Substitutions in a nanobody modeled against integration host factor

The target is integration host factor from Eggerthellaceae, or possibly one domain of it: MSARKARAALKVRIKIGEVFVADAMAHPDAQDMRVKQFIMAFPGFGCARAEAVMRAAKIAETRRVRSLGTRQRSRLVEILAQG

The starting binder is a nanobody, numbered sequentially along its chain: QVQLVESGGGLVQAGGSLRLSCAASGLNFILALMGWFRQAPGKEREFVAAITNVGRTFYADSVKGRFTISRDNSKNTQYLQMNSLKPEDTAVYYCAALLTSDPTNPDSVRYWGQGTQVTVSS

Computed backbone of the complex, before any changes:
Amino acid sequence: MSARKARAALKVRIKIGEVFVADAMAHPDAQDMRVKQFIMAFPGFGCARAEAVMRAAKIAETRRVRSLGTRQRSRLVEILAQG
Amino acid sequence: QVQLVESGGGLVQAGGSLRLSCAASGLNFILALMGWFRQAPGKEREFVAAITNVGRTFYADSVKGRFTISRDNSKNTQYLQMNSLKPEDTAVYYCAALLTSDPTNPDSVRYWGQGTQVTVSS
Repeated sequence: MSARKARAALKVRIKIGEVFVADAMAHPDAQDMRVKQFIMAFPGFGCARAEAVMRAAKIAETRRVRSLGTRQRSRLVEILAQG
Repeated sequence: QVQLVESGGGLVQAGGSLRLSCAASGLNFILALMGWFRQAPGKEREFVAAITNVGRTFYADSVKGRFTISRDNSKNTQYLQMNSLKPEDTAVYYCAALLTSDPTNPDSVRYWGQGTQVTVSS
């Protein structure tokens, strides 16, 4: 399965709640995604809300999931879980 | 802030039934593995049951066949139907929300309810 297809499959699984937020962030197919696009895979997170989440977590627009530190990952998990 | 509020506890005779409910607020419910833990006096909090957002269920061996967990995502509520209750089921029952796929470890629970007492008399 190509990397593009694998990421798309993961996004579908996230959208329907099949993959929990902490497990999604650790998933191999998420690591090369832009953080904004990763957030937007979750139900209820459109572009404006994803940008607000990134500002609150102090994550730069260009960051990819693999580059997030432990504190940033924990903060993001918390924000996503609180809808 | 996240709140989990249990209801439905009480006193029941052995062999009887109770249905527990847990309403969640401030939680993106569909992203959580929901569950129940219980704590009897002098014991550690132990896993009872869990249910994923798509309805996959997990049970402790001690409750299999007697307890049924369910959830209603539209109401942000989970339920525990407890049948054939025994005195050893007496405990405070806690609603739990987990953000990972490991339902059995209490250290994996992110949010706890306040608990509801279940007492089963012989």

All structures here are modeled, and every binding effect is a prediction drawn from them, not a measurement.

With Leu33 to Lys in CDR1, the binder may well bind the target less avidly. Neither this candidate nor the starting design can be placed reliably on the target, so no contact explains the drop. The starting design remains the template, the best design so far, on which each candidate is built.

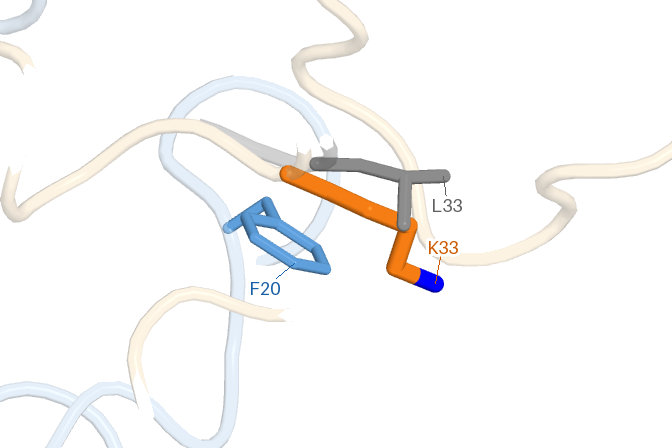
Leu33 to Lys near target Phe20, with the old side chain gray, the new one orange and target residues blue. In every panel, a dashed line is a polar contact in that particular model; the discussion ignores those that don't recur across predictions.

The predicted effect of Leu27 to Arg, also in CDR1, is detrimental. A greasy side chain becomes long and positively charged, but the binding geometry is still too uncertain to interpret.

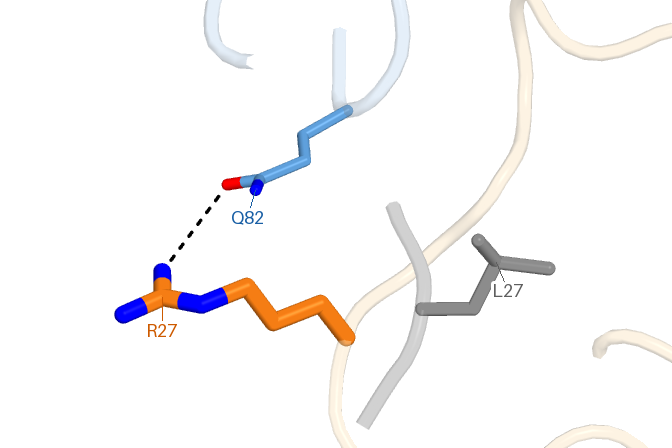
Leu27 to Arg near target Gln82, with the old binder overlaid on the new pose.

In CDR3, the Leu99 to Asp change decreases the binder's predicted affinity. This puts a short, negatively charged side chain in place of a hydrophobic one, again without a trustworthy complex to inspect.

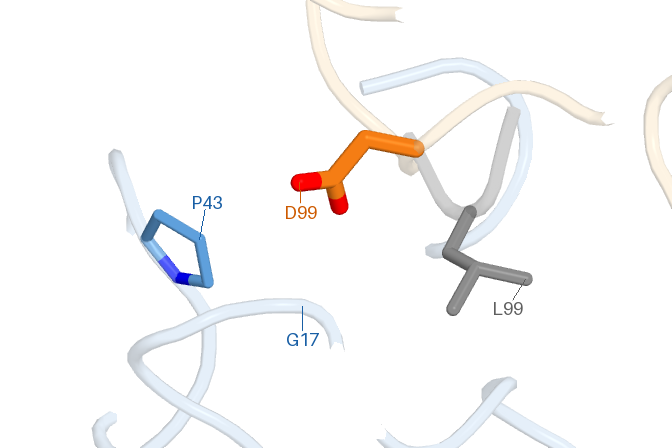
Leu99 to Asp near target Gly17 and Pro43, with the old binder overlaid on the new pose.

With Ala32 to Gln in CDR1, the binder is expected to bind less avidly. Glutamine adds length and a polar amide, but the model settles on no definite partner for it.

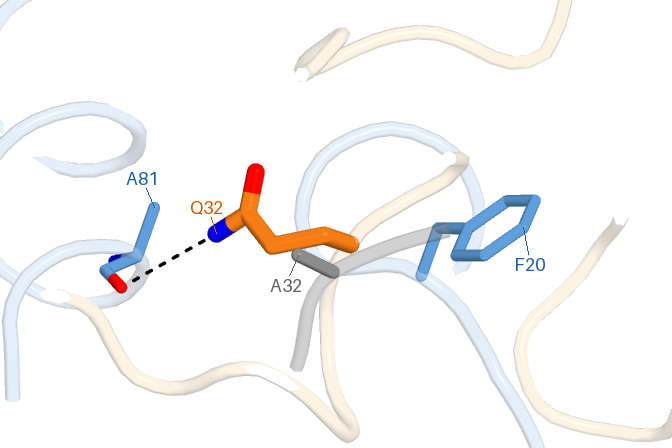
Ala32 to Gln near target Phe20 and Ala81.

The computed effect of Leu99 to Glu is unfavorable. The pose remains unresolved, though both acids have now done worse than leucine, which suggests that this position dislikes negative charge.

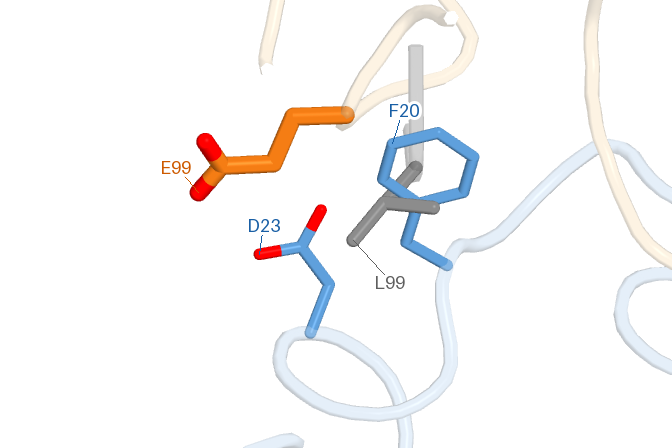
Leu99 to Glu near target Phe20 and Asp23, with the old binder overlaid on the new pose.

The Tyr111 to Lys change in CDR3 lowers predicted affinity. An aromatic ring gives way to a flexible, charged chain, with no dependable contacts to show why that matters. The template is still the starting design.

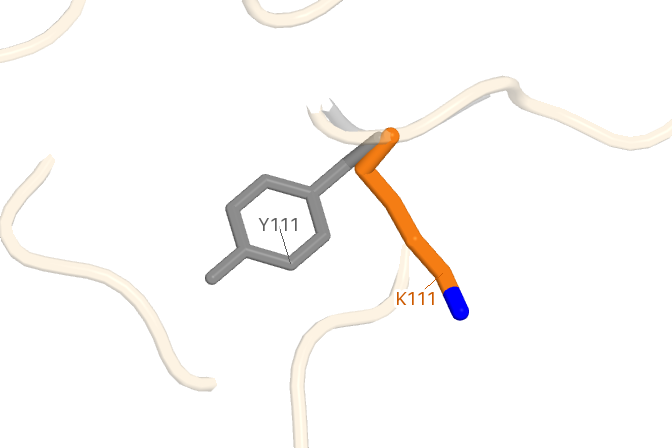
Tyr111 to Lys, with the old binder overlaid on the new pose and no target residue near enough to draw.

With Arg110 to His in CDR3, the binder is predicted to bind more avidly. A credible pose now emerges, in which His110 hydrogen bonds to Glu78 on a target helix. Arginine can also bond to a carboxylate, so the advantage may lie in histidine's shorter, less flexible shape. This candidate becomes the template.

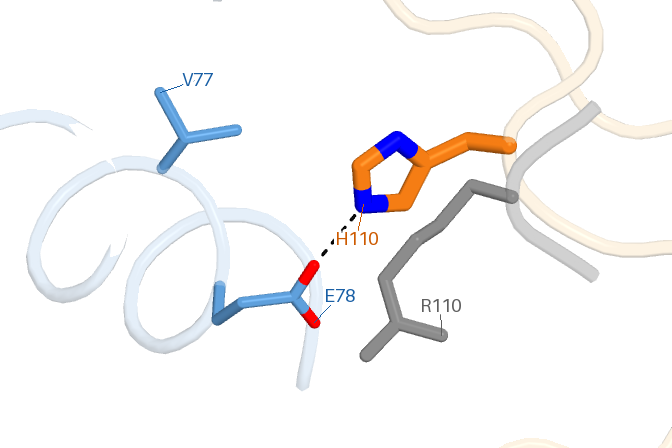
Arg110 to His near target Val77 and Glu78.

The predicted effect of Leu31 to Ile in CDR1 is roughly neutral. Leucine rests against the target's hydrophobic Val21, Phe42, Pro43 and Leu80, and isoleucine keeps all but Val21. Binder Leu99 picks up Val21, while binder Ser101 gains a hydrogen bond to the backbone of target Glu18. These shifts may offset one another, and the template keeps leucine.

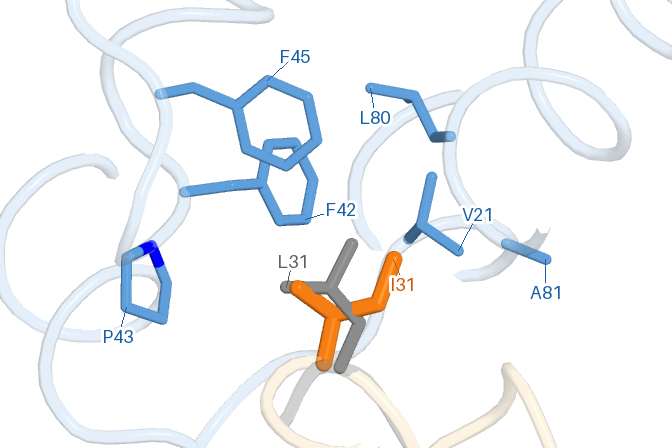
Leu31 to Ile among target Val21, Phe42, Pro43, Phe45, Leu80 and Ala81.

The Leu27 to Val change sharply decreases predicted affinity. Leucine only grazes the target's terminal Ala81, Gln82 and Gly83, yet with valine the pose becomes uncertain again. Such light contacts do not explain the loss. Since arginine also did worse here, leucine may be helping to shape CDR1, and it stays.

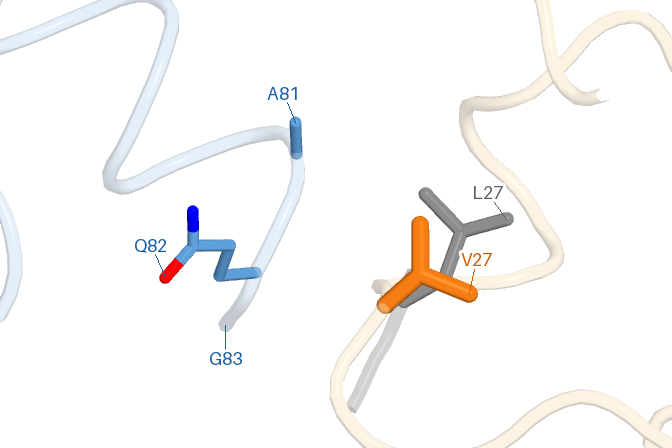
Leu27 to Val near target Ala81, Gln82 and Gly83.

With Thr52 to Ser in CDR2, the binder may well bind much as before. Threonine lies against target Phe20, whereas serine, lacking the methyl group, only brushes it. That bit of packing appears dispensable, but the template is unchanged.

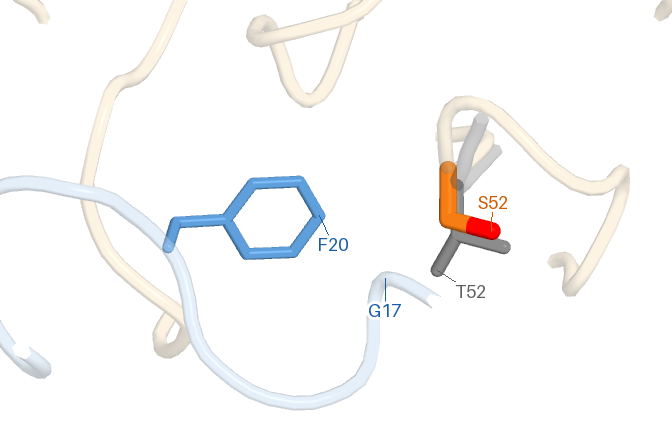
Thr52 to Ser near target Gly17 and Phe20.

The modeled effect of His110 to Tyr is detrimental. The larger ring leans on target Val77 and gives up the hydrogen bond to Glu78, and neighboring binder Tyr111 loses its own bond to that glutamate. The new packing apparently cannot repay these polar contacts, so histidine is retained.

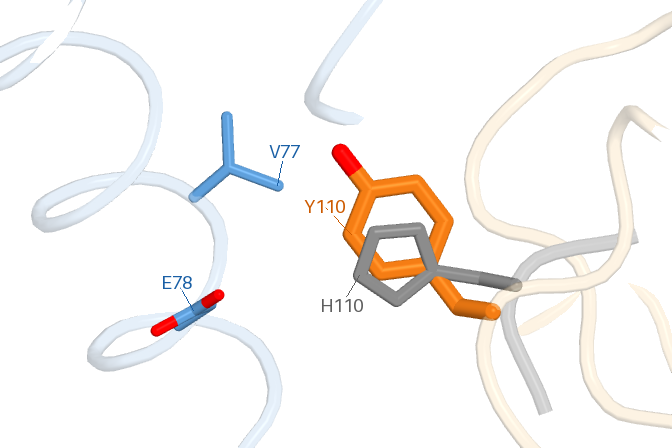
His110 to Tyr near target Val77 and Glu78.

The Thr100 to Val change in CDR3 increases predicted affinity. Both side chains sit against target Asp23 and have similar shapes, but valine carries a methyl in place of the hydroxyl. Next door, binder Ser101 gains hydrogen bonds to the backbone of target Glu18 and Phe20. The benefit may come from a better seated loop, or from no longer covering a hydroxyl. Val100 joins His110 in the template.

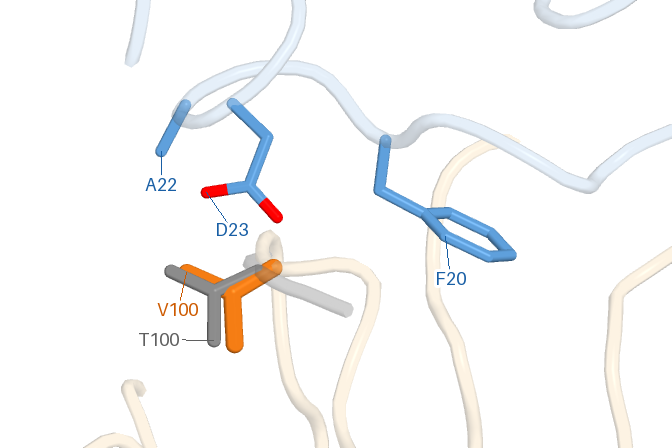
Thr100 to Val near target Phe20, Ala22 and Asp23.

With Ala32 to Phe, the binder is predicted to bind far more avidly. Alanine makes only glancing contact with target Phe20, while the new ring settles against target Ala81. Contacts around it shift: binder Asn28 and Leu99 stop packing against Ala81, Leu99 replaces Leu31 against target Val21, and binder Asn53 meets Phe20. Given glutamine's earlier result, the gain plausibly needs nonpolar bulk and not merely size. Phe32 is carried into the template.

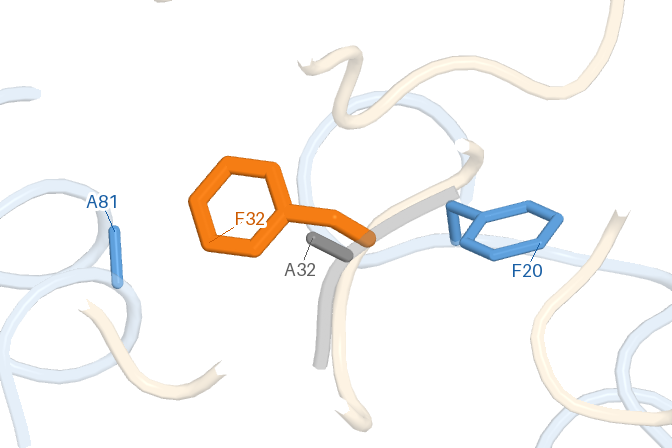
Ala32 to Phe near target Phe20 and Ala81.

The predicted effect of Leu33 to Lys, this time on the current template, is strongly detrimental. Lysine still touches target Phe20, as leucine does, but binder Asn53 loses that ring and Val100 loses target Asp23. A charged group at this hydrophobic contact probably unsettles the adjacent loops. Leucine is kept.

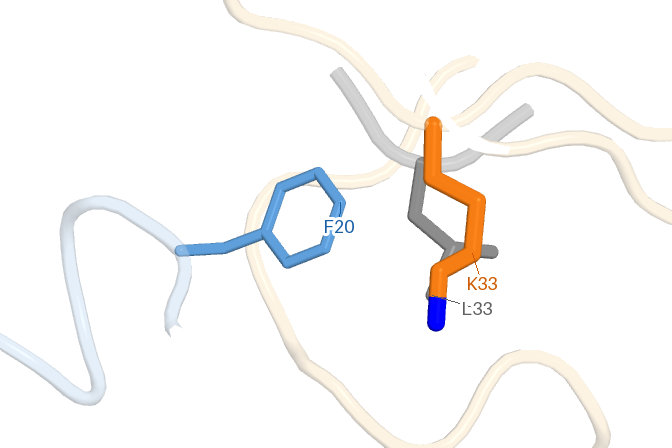
Leu33 to Lys beside target Phe20.

The Asn53 to Leu change in CDR2 greatly reduces predicted affinity. Asparagine lies against target Phe20, but leucine contacts Gly17 instead. A more hydrophobic residue is evidently no guarantee of better packing on an aromatic ring, and the candidate is set aside.

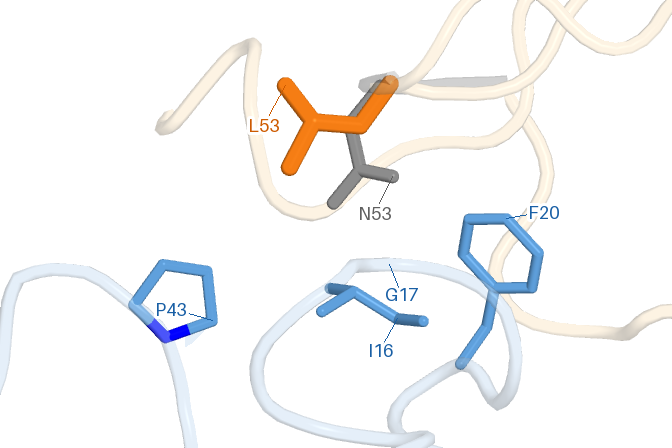
Asn53 to Leu near target Ile16, Gly17, Phe20 and Pro43.

With Ser101 to Arg in CDR3, the binder is expected to bind far less avidly. Serine hydrogen bonds to target Asp23 through both backbone and side chain, and arginine keeps only the backbone bond. Binder Val54 also loses target Ile16, although Leu31 regains Val21. Despite its complementary charge, arginine seems too long to replace the hydroxyl, so serine stays.

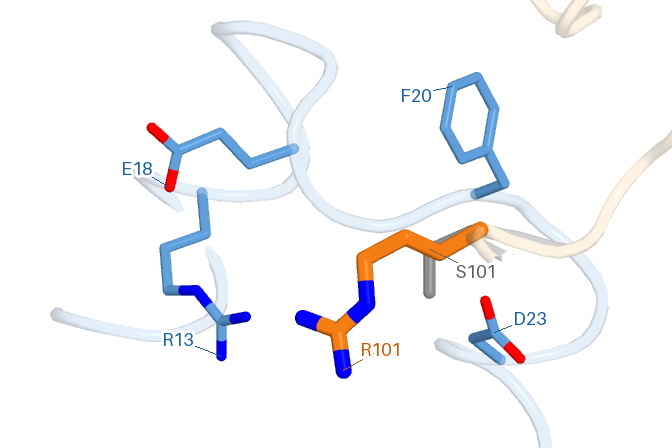
Ser101 to Arg near target Arg13, Glu18, Phe20 and Asp23.

The computed effect of Asn53 to Arg is unfavorable. Arginine leaves target Phe20 to reach Pro43 and hydrogen bond to the backbone of Lys15, while binder Val54 loses target Ile16. The new bond may explain why it suffers less than leucine, but both replacements abandon Phe20, and asparagine remains.

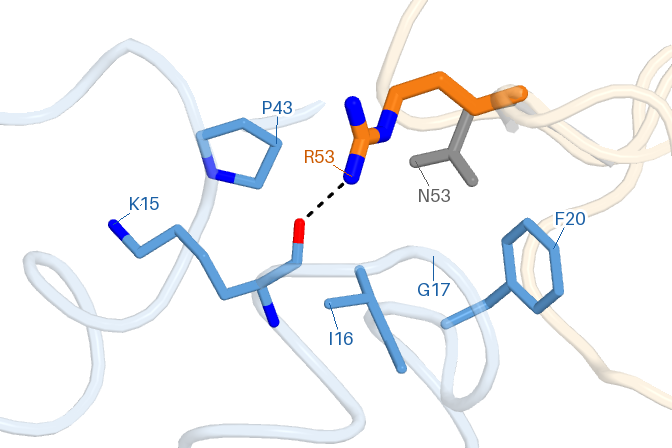
Asn53 to Arg near target Lys15, Ile16, Gly17, Phe20 and Pro43.

The Phe32 to Tyr change steeply decreases predicted affinity. The ring still meets target Ala81, and binder Asn28 and Leu99 resume packing there, but Leu31 loses target Pro43. The added hydroxyl may crowd the site or lack a polar partner, though the contacts alone hardly account for so large a drop. The template keeps phenylalanine.

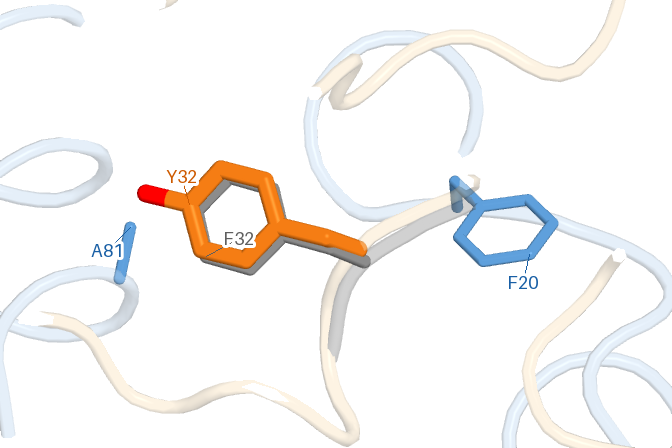
Phe32 to Tyr near target Phe20 and Ala81.

The best design overall carries Ala32 to Phe, Thr100 to Val and Arg110 to His. It is predicted to bind far better than the starting design, through a confidently modeled interface.

Its sequence is: QVQLVESGGGLVQAGGSLRLSCAASGLNFILFLMGWFRQAPGKEREFVAAITNVGRTFYADSVKGRFTISRDNSKNTQYLQMNSLKPEDTAVYYCAALLVSDPTNPDSVHYWGQGTQVTVSS

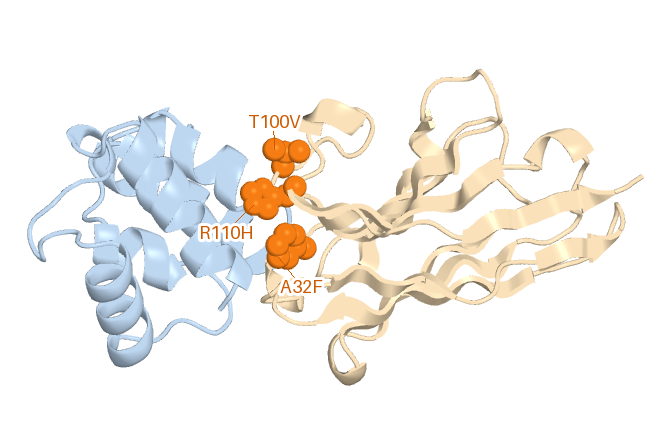
The final complex, with the target pale blue, the binder pale orange and side chains that differ from the start as orange spheres.

For this target, the predictions favor a hydrophobic center supplied largely by CDR1. Binder Leu31 covers target Phe42, Pro43, Phe45 and Leu80, with Ile30 also on Pro43, and isoleucine serves about as well at 31. Position 32 wants a nonpolar ring against target Ala81, whose backbone hydrogen bonds to that of binder Asn28. Target Phe20 is met by binder Leu33, Asn53 and a small residue at 52, either threonine or serine, while Val54 covers target Ile16 and Gly17.

In CDR3, the predictions favor Leu99, which touches target Val21 and forms a backbone hydrogen bond with Ala22, followed by nonpolar Val100 against target Asp23. The target's acids call for well-placed hydrogen bond donors: Ser101 for Asp23, and His110 and Tyr111 for Glu78. Tyr111 also bonds to target Gln82, which framework Val2 touches.

The models disfavor arginine at 101 or 110 and lysine at 111, even with acids nearby, as well as tyrosine at 110. They also argue against lysine at 33, acids at 99, glutamine or tyrosine at 32, and leucine or arginine at 53. Leu27 is best left in place, however lightly it appears to touch the target.